A glutamate on an exposed strand, flanked by hydrophobic side chains, marks this site on an AAA domain-containing protein. The binder is an antibody Fv. The structures and outcomes that follow are all computed predictions, untested by experiment.

Target: MLLWINGPFGGGKTQTAHEIQRRLPGSVICDPEHAGFGLRRTLPPELRGDFQDLTAWRQGVVEVLDLALTKHDGVVIAPMTVTNSDYFVETVGRLGELGHDVRHFSLLAQRETVLKRLRERGFGHLLQRVAGKDAGLRRESWAVRQLDHCLERLREPEFAEHLSTDHSTVPKTADRIAVLAGLRLRPNNEGALRTRLRQAGVGIRHIRFD

Starting binder: VH: QVQLKESGPGLVAPSQSLSITCTVSGFSLSVLDVNWVRQPPGKGLEWLGMIWTNGKTEYNSALKSRLSISKDNSKSQVFLKMNSLHTDDTARYYCARVPIVYVDYWGQGTTLTVSS VL: DIQMTQSPASLSASVGETVTITCRASGNIENLLAWYQQKQGKSPQLLVYYGDELRDGVPSRFSGSGSGTQYSLKINSLQPEDFGSYYCQHGNGSSLTFGGGTKLEIK

Co-folded model of the target and the binder:
């Protein structure tokens, strides 16, 4: 089984993937962003764009996930934002056509909810990655436009199933996905402080992979 | 603009076979599942079966021996075949999109009458 | 195999009244329950999914509630367009099971 967790930046997709993984024995995270960053680093800086536009990424993700789903005994979890209809069919759709049990979820929230999460957790980390000294307001303005586009696309019916996270914690969202996928997660007995520290560690690790 | 549209024969004699085509748009059959549901006149909804994105099928156990569901992703079509028709098979037949566990979009349905 | 028992089978009410339709599962369905409205001669339409989630564009006078084996659809302040048939449904990823339906008629 493949769990593909789609969603906007700051929507909790990576944190939800790690929550499921830690509570589901034998499960693994196979993050398609790692393949994209590798391909991006093989290009001259002036040719680096959205790695999803590369046929090598779309076909490579399918090849690698097909291998993982064929050989690994356990659930494979892929946290990855995909908003282009053609790329979605070429990745998620293609894995279904290859005979895999693919369960796709788009984590959605109201624009204000996601912006609040981004402001609390780290526009600062995102801004530290950019060369130059652009004003923080211009960076936030760019991030807001990317978020608005992403939410507009992912709300489309072609990106079902949709899960609202506006009134849900990461552990509760993980529980919801598990019920829908017919999976049994270990109980969440982690305290609120330990959960926050672990989730912050996941966010820092994800940022360092760019 | 998700759409599902059923096309079928309308009238069929007992003991013959039914073939209904569901044509879909606004989503890919490689990503989302389609189910078949029927409704006899004045009665409730009865699930017939489904086809997963990977081509595997499940059927209502009471009807399994007579049902076959298949699809053609390139034509955006799902097919329902039912053999050995009875007058009790008279119903409105729907194709329905099921993302995980519920129907979010229904076709308009096509009426089948099984009569001599 | 989960069976869905829906009640009442029929209900008469006036515009402006509040009505409740119930659905009982033969076992715990963990909120994997949906509600549909079907107007005469039309296809069913999704109102509520996951027990209590309202579909976008459905009026807020509709609400779902329940847990375990007991679920309800509540319609506050009935409007003329709300009359028709209502169905509950459980799904588990491999099959769908519908309740027997409730006809809601104008009094």
């Amino acid at each position: 089984m493949l769990l593909w967790i789609n969603g906007p930046f700051g929507g909790g997709k990576t944190q939800t993937a790690h929550e499921i993984q830690r509570r589901l024995p034998g499960s693994v995270i196979c993050d398609p962003e790692h393949a994209g960053f590798g391909l991006r680093r093989t290009l001259p800086p002036e040719l680096r764009g959205d790695f999803q536009d590369l046929t090598a990424w779309r076909q490579g993700v399918v090849e690698v996930l097909d291998l993982a789903l064929t050989k690994h005994d356990g659930v494979v979890i892929a946290p990855m934002t995909v908003t282009n209809s053609d790329y979605f069919v070429e990745t998620v759709g293609r894995l279904g056509e290859l005979g895999h049990d693919v369960r796709h979820f788009s984590l959605l929230a109201q624009r204000e909810t996601v912006l609040k999460r981004l402001r609390e957790r780290g526009f600062g980390h995102l801004l530290q990655r950019v060369a130059g000294k652009d004003a923080g307001l211009r960076r936030e303005s760019w991030a807001v436009r990317q978020l608005d586009h992403c939410l507009e696309r992912l709300r489309e019916p072609e990106f079902a199933e949709h899960l609202s996270t506006d009134h849900s914690t990461v552990p509760k969202t993980a529980d919801r996905i598990a019920v829908l996928a017919g999976l049994r997660l270990r109980p969440n007995n982690e305290g609120a402080l330990r959960t926050r520290l672990r989730q912050a560690g996941v966010g820092i690790r994800h940022i360092r992979f760019d | 603009q998700v759409q599902l549209k059923e096309s079928g024969p309308g009238l069929v004699a007992p003991s013959q076979s039914l073939s209904i085509t569901c044509t879909v748009s606004g989503f890919s059959l490689s990503v989302l599942d389609v189910n078949w549901v029927r409704q006899p006149p004045g009665k409730g909804l009865e699930w017939l079966g489904m086809i997963w994105t990977n081509g595997k099928t499940e059927y209502n156990s009471a009807l399994k021996s007579r049902l076959s569901i298949s699809k053609d992703n390139s034509k955006s079509q799902v097919f329902l075949k039912m053999n050995s028709l009875h007058t009790d098979d008279t119903a409105r037949y729907y194709c329905a999109r099921v993302p995980i566990v519920y129907v979010d979009y229904w076709g308009q349905g096509t009426t089948l009458t099984v009569s001599s | 195999d989960i069976q869905m028992t829906q009640s009442p089978a029929s209900l008469s009410a006036s515009v402006g009244e509040t009505v409740t339709i119930t659905c009982r599962a033969s076992g715990n369905i963990e909120n994997l329950l949906a509600w549909y409205q079907q107007k005469q001669g039309k296809s069913p339409q999704l109102l509520v999914y996951y027990g209590d989630e309202l579909r976008d564009g459905v009026p807020s006078r509709f609400s779902g509630s329940g847990s375990g084996t007991q679920y309800s659809l509540k319609i506050n302040s009935l409007q003329p367009e709300d009359f028709g048939s209502y169905y509950c449904q459980h799904g588990n990823g491999s099959s769908l099971t519908f309740g027997g339906g409730t006809k809601l008629e104008i009094k």

Numbering runs sequentially along each chain. Binder residues carry VH or VL, and the rest, including that glutamate, Glu161, are the target's. Each design is compared with the incumbent, the best so far, which is initially the starting binder.

Do VH Phe27 to Lys and VH Ile100 to Met favour or disfavour binding? They are predicted to disfavour it strongly. VH Phe27 only grazes Glu158, whereas VH Ile100 packs against Phe105, Glu161 and Leu180. The variant has no reliable pose. A flexible methionine may fill that patch less well, but either swap could be responsible.

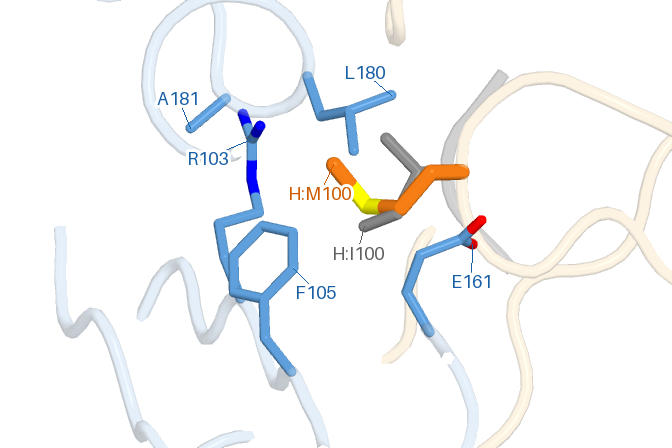
VH Ile100 to Met near Phe105, Glu161 and Leu180, with the old side chain gray, the new one orange and target residues blue. Each close-up shows one of several predicted models, with close polar atoms joined by dashes; the description keeps to bonds found in a majority of the models.

Which way do VH Val31 to Tyr and VL Glu30 to Asp shift affinity? Sharply downward, in the model. VH Val31 rests on Phe88, and VL Glu30 brushes Val179 and Arg184. No dependable complex emerges, so crowding by the tyrosine and the shorter reach of aspartate both remain possible causes.

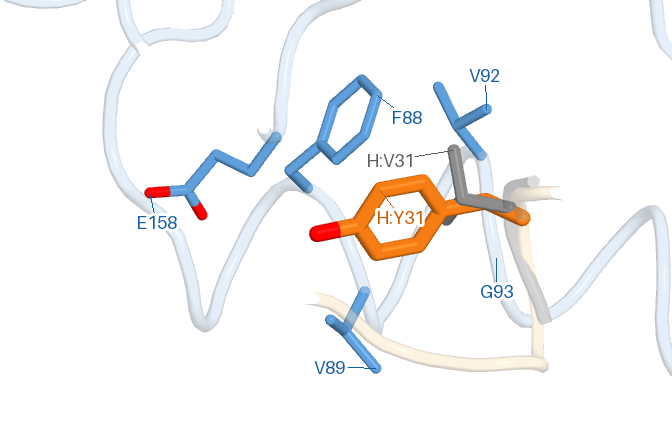
VH Val31 to Tyr near Phe88, Val89 and Val92.

Does VL Leu32 to Asp reduce affinity? Yes, predicted affinity falls steeply. The leucine lies against Val179, and the variant cannot be placed with confidence. A carboxylate here would probably give up water without finding a polar partner.

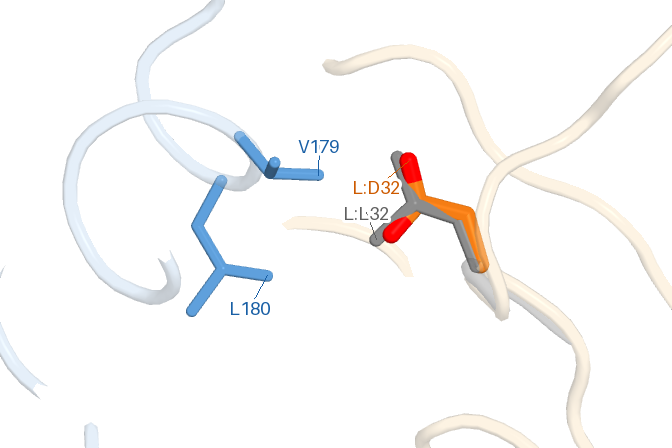
VL Leu32 to Asp, overlaid on the incumbent's pose, near Val179 and Leu180.

Is binding helped or hindered by VH Ser28 to Phe with VH Pro99 to Tyr? It is expected to be badly hindered. VH Ser28 skims Val89, while VH Pro99 fits against Ala160 and Glu161. The new pose is uncertain, and either aromatic ring might be too bulky.

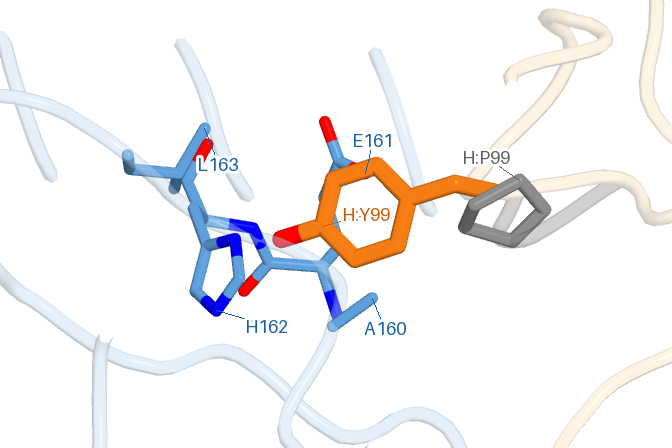
VH Pro99 to Tyr, overlaid on the incumbent's pose, near Ala160 and Glu161.

In which direction does VH Asn54 to Tyr move affinity? Downward; computed affinity drops. The asparagine hydrogen-bonds to the backbone of Gly99. Tyrosine spreads over Gly99, His100 and Asp101 but loses that bond, suggesting that this loop rewards a polar partner more than broader packing.

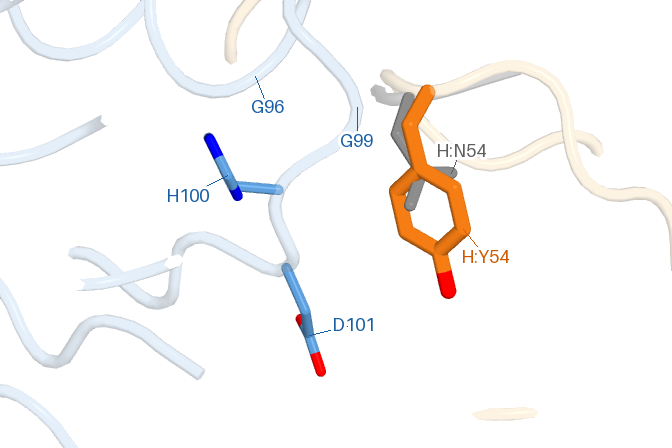
VH Asn54 to Tyr near Gly99, His100 and Asp101.

Does VH Thr53 to Phe weaken binding? Yes, the prediction is much weaker binding. The threonine has only glancing contact with Gly96, and the variant yields no trustworthy pose. Perhaps the gap beside this helix cannot hold a ring.

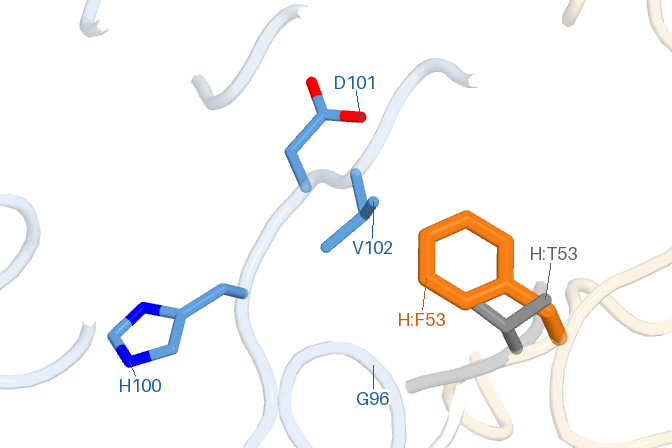
VH Thr53 to Phe near Gly96, His100 and Asp101.

Does VH Val101 to Gln favour or disfavour binding? The model disfavours it heavily. The valine just reaches Leu180, and no convincing pose remains with glutamine. So light a contact explains little, though a polar amide may suit neither these hydrophobic surroundings nor the shape of CDR-H3.

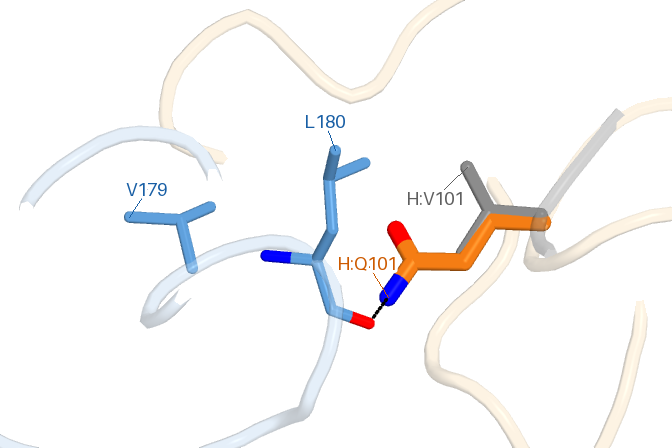
VH Val101 to Gln near Val179 and Leu180.

Where do VL Asn31 to Gly and VL Gly93 to Thr take affinity? Upward; predicted affinity rises. VL position 31 makes no lasting contact before or after, but VL Thr93 newly packs against Arg103 and Ala181. Elsewhere, VH Asn54 gains packing and a backbone hydrogen bond with His100. The added contacts plausibly help, although neither swap is tried alone. Both are carried into the new incumbent.

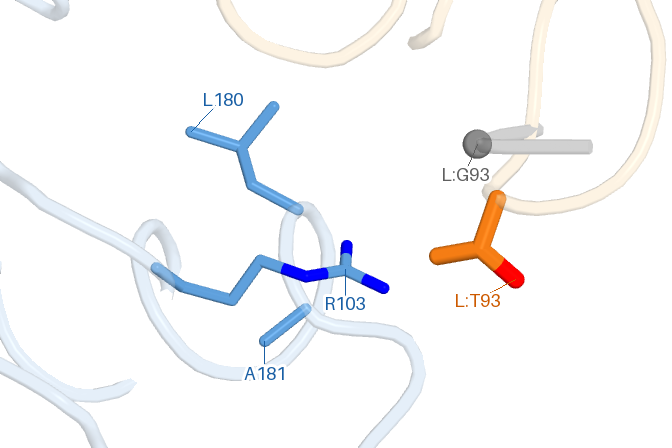
VL Gly93 to Thr near Arg103, Leu180 and Ala181.

Do VH Pro99 to Val and VH Ile100 to Gln lower affinity? Yes, by a wide margin in the prediction. The original pair covers Ala160, Glu161, Phe105 and Leu180, while the variant finds no secure pose. Losing proline may loosen the loop, and glutamine may suit the hydrophobic patch poorly.

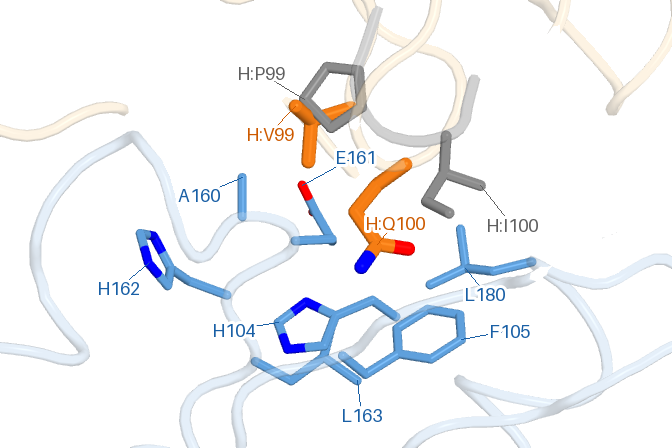
VH Pro99 to Val and VH Ile100 to Gln, overlaid on the incumbent's pose, near Phe105, Ala160, Glu161 and Leu180.

Does VH Gly26 to Leu help or hinder binding? It is predicted to do neither. Both residues merely brush Glu158, so the added side chain apparently finds little to grip at this edge. The incumbent stays.

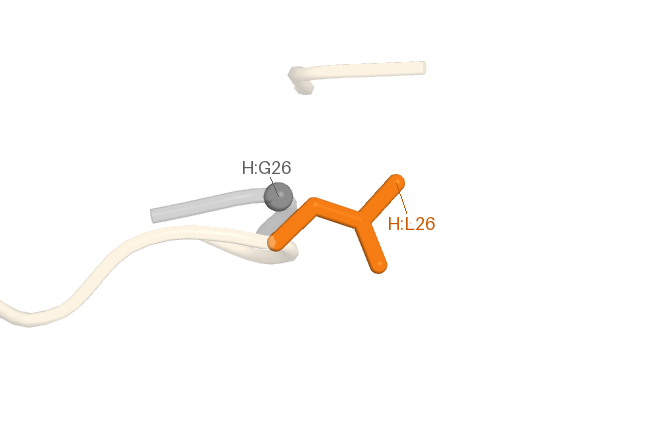
VH Gly26 to Leu, with no target residue close enough to be drawn.

Which way does VH Tyr102 to Arg shift affinity? Upward; the model expects tighter binding. Tyrosine packs against Glu161 and hydrogen-bonds to it, whereas arginine forms a salt bridge, and VH Ile100 now also reaches Arg103. Pairing the carboxylate with a positive charge probably explains the gain. This design becomes the incumbent.

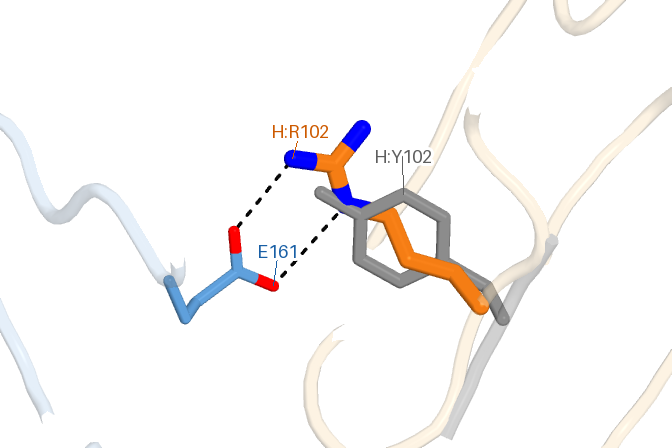
VH Tyr102 to Arg beside Glu161.

Do VH Arg102 to Tyr and VL Glu30 to Asp reduce affinity? Yes, computed affinity drops greatly. The Glu161 salt bridge reverts to a hydrogen bond and packing. In the incumbent, VL Glu30 pairs with Arg184; the shorter aspartate loses that bridge and keeps only its packing on Val179. The reversion alone would just restore the previous incumbent, so the size of the fall suggests that aspartate costs something too.

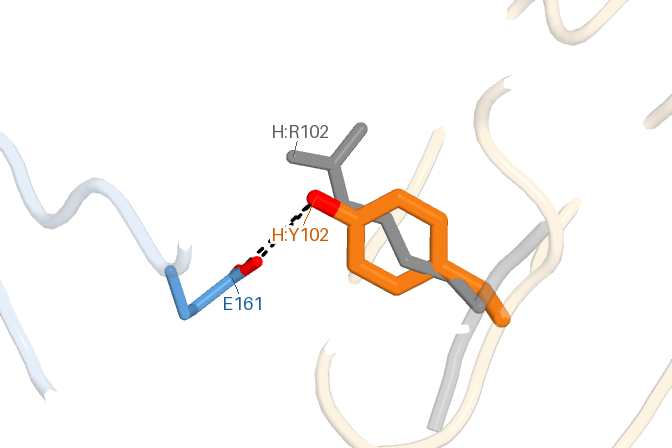
VH Arg102 to Tyr beside Glu161.

Do VH Leu32 to Met and VH Arg97 to Gly favour or disfavour binding? They disfavour it, according to the model. Methionine packs on Pro157 in place of Ala160. Glycine gives up the arginine's packing and backbone hydrogen bond at Pro157, and contacts with Val92, Asp101 and Arg103 lapse elsewhere. Methionine's packing seems a poor substitute, though the swaps cannot be separated.

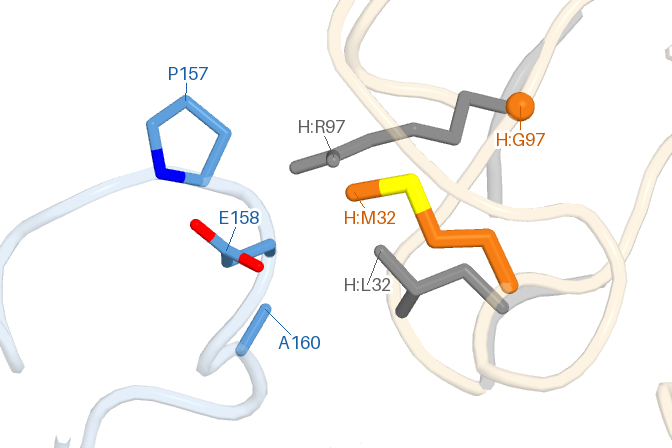
VH Leu32 to Met and VH Arg97 to Gly near Pro157, Glu158 and Ala160.

In which direction do VH Ser30 to Thr and VL Thr93 to Ser move affinity? Neither; predicted affinity is about unchanged, and the incumbent stays. VH Thr30 keeps the contacts with Gly93 and Glu97. VL Ser93 loses Ala181 and only grazes Arg103. Unless the swaps offset each other, the packing of VL Thr93 is less essential than it first appeared.

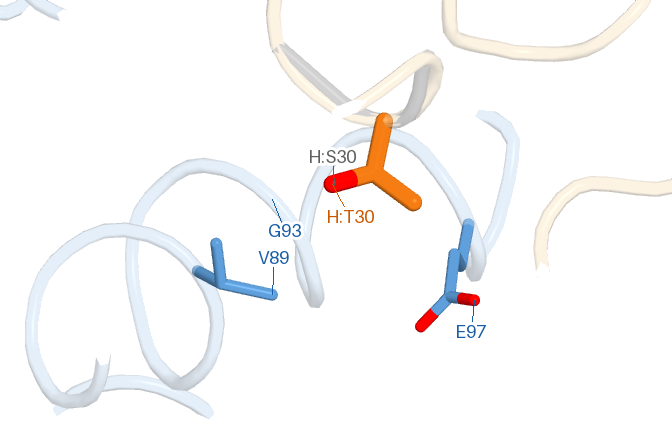
VH Ser30 to Thr near Val89, Gly93 and Glu97.

Do VH Gly26 to Asp and VH Pro99 to Asn weaken binding? Yes, severely, as modelled. The aspartate loses the faint contact with Glu158, possibly through charge repulsion. Asparagine keeps Glu161 but loses Ala160, while VH Val2, VH Leu32 and VH Ile100 also shed contacts. A loop unsettled by losing proline would fit, but the aspartate may share the blame.

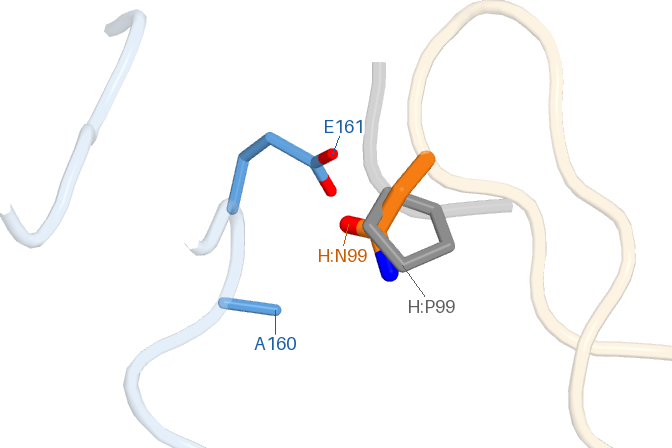
VH Pro99 to Asn near Ala160 and Glu161.

Is binding helped or hindered by VH Arg102 to Leu with VL Leu32 to Ala? The prediction has it greatly hindered. VH Leu102 cannot pair with Glu161 and makes no stable contact. VL Ala32 scarcely reaches Val179 and Leu180, where leucine packs. VH Asn54 also loses its bond to His100, and a new bond from VL Tyr50 to the His162 backbone apparently cannot compensate.

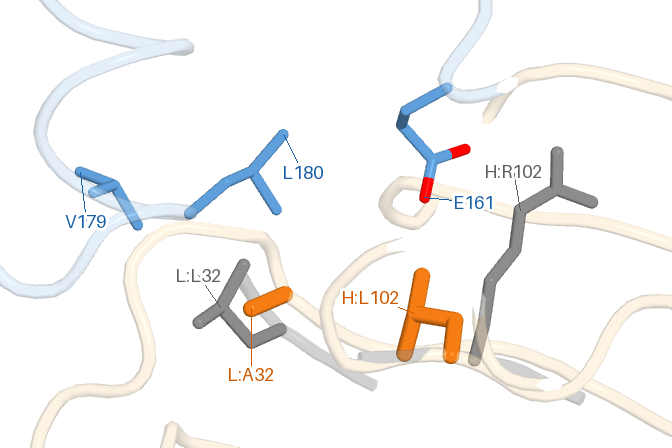
VH Arg102 to Leu and VL Leu32 to Ala near Glu161, Val179 and Leu180.

Which way do VH Ser30 to Tyr and VH Pro99 to Asn shift affinity? Far downward, in the computed result. Tyrosine keeps Gly93 and Glu97 and adds Val89. Asparagine again loses Ala160, as does VH Leu32, and VH Ile100 again leaves Arg103. The repeated pattern points toward the proline swap without isolating it.

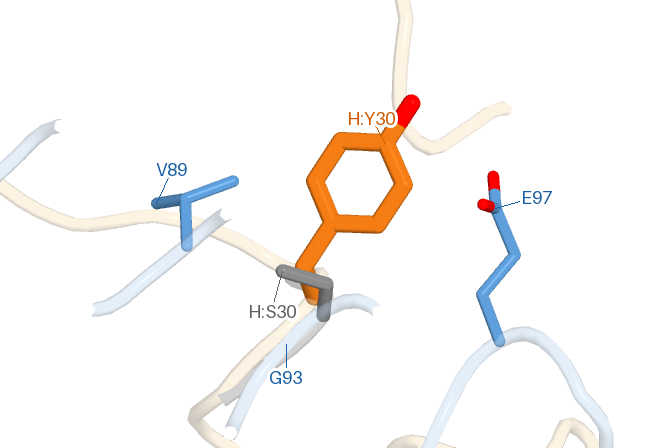
VH Ser30 to Tyr near Val89, Gly93 and Glu97.

The best design overall carries VL Asn31 to Gly, VL Gly93 to Thr and VH Tyr102 to Arg. It has a confidently modelled interface and is predicted to bind far better than the starting binder.

Final binder: VH: QVQLKESGPGLVAPSQSLSITCTVSGFSLSVLDVNWVRQPPGKGLEWLGMIWTNGKTEYNSALKSRLSISKDNSKSQVFLKMNSLHTDDTARYYCARVPIVRVDYWGQGTTLTVSS VL: DIQMTQSPASLSASVGETVTITCRASGNIEGLLAWYQQKQGKSPQLLVYYGDELRDGVPSRFSGSGSGTQYSLKINSLQPEDFGSYYCQHGNTSSLTFGGGTKLEIK

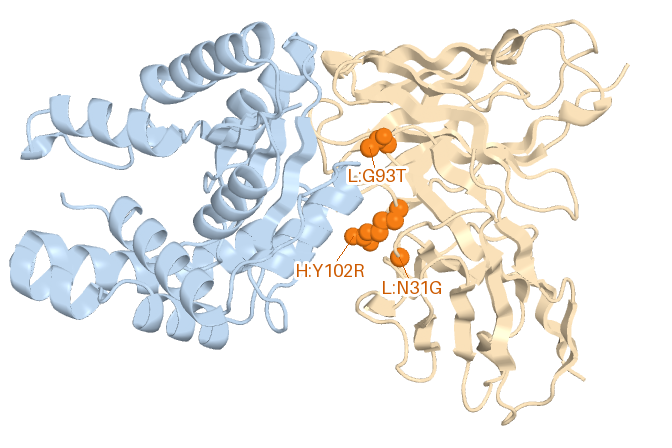
The whole final complex, with the target pale blue, the binder pale orange and side chains that differ from the start as orange spheres.

For this target, the predictions favour meeting Glu161 with arginine at VH 102, alongside the hydrogen bond from VL Tyr50. Around it they favour compact hydrophobic packing: VH Pro99 on Ala160, VH Ile100 on Phe105 and Leu180, and VL Leu32 on Val179 and Leu180. The evidence for VH Pro99 and VH Ile100 comes only from paired swaps.

At the rim, the favoured design offers hydrogen-bond partners to the target's backbone, with VH Asn54 at Gly99 and His100 and VH Arg97 at Pro157. Its long acidic side chains, VL Glu30 and VL Glu53, reach Arg184 and Arg176. Serine or threonine seems acceptable at VH 30 and VL 93, and VH 26 tolerates leucine.

The predictions argue against aromatic rings at VH 53 and VH 54, aspartate at VL 32 and glutamine at VH 101, and, less directly, against shortening VL Glu30 or replacing VH Pro99.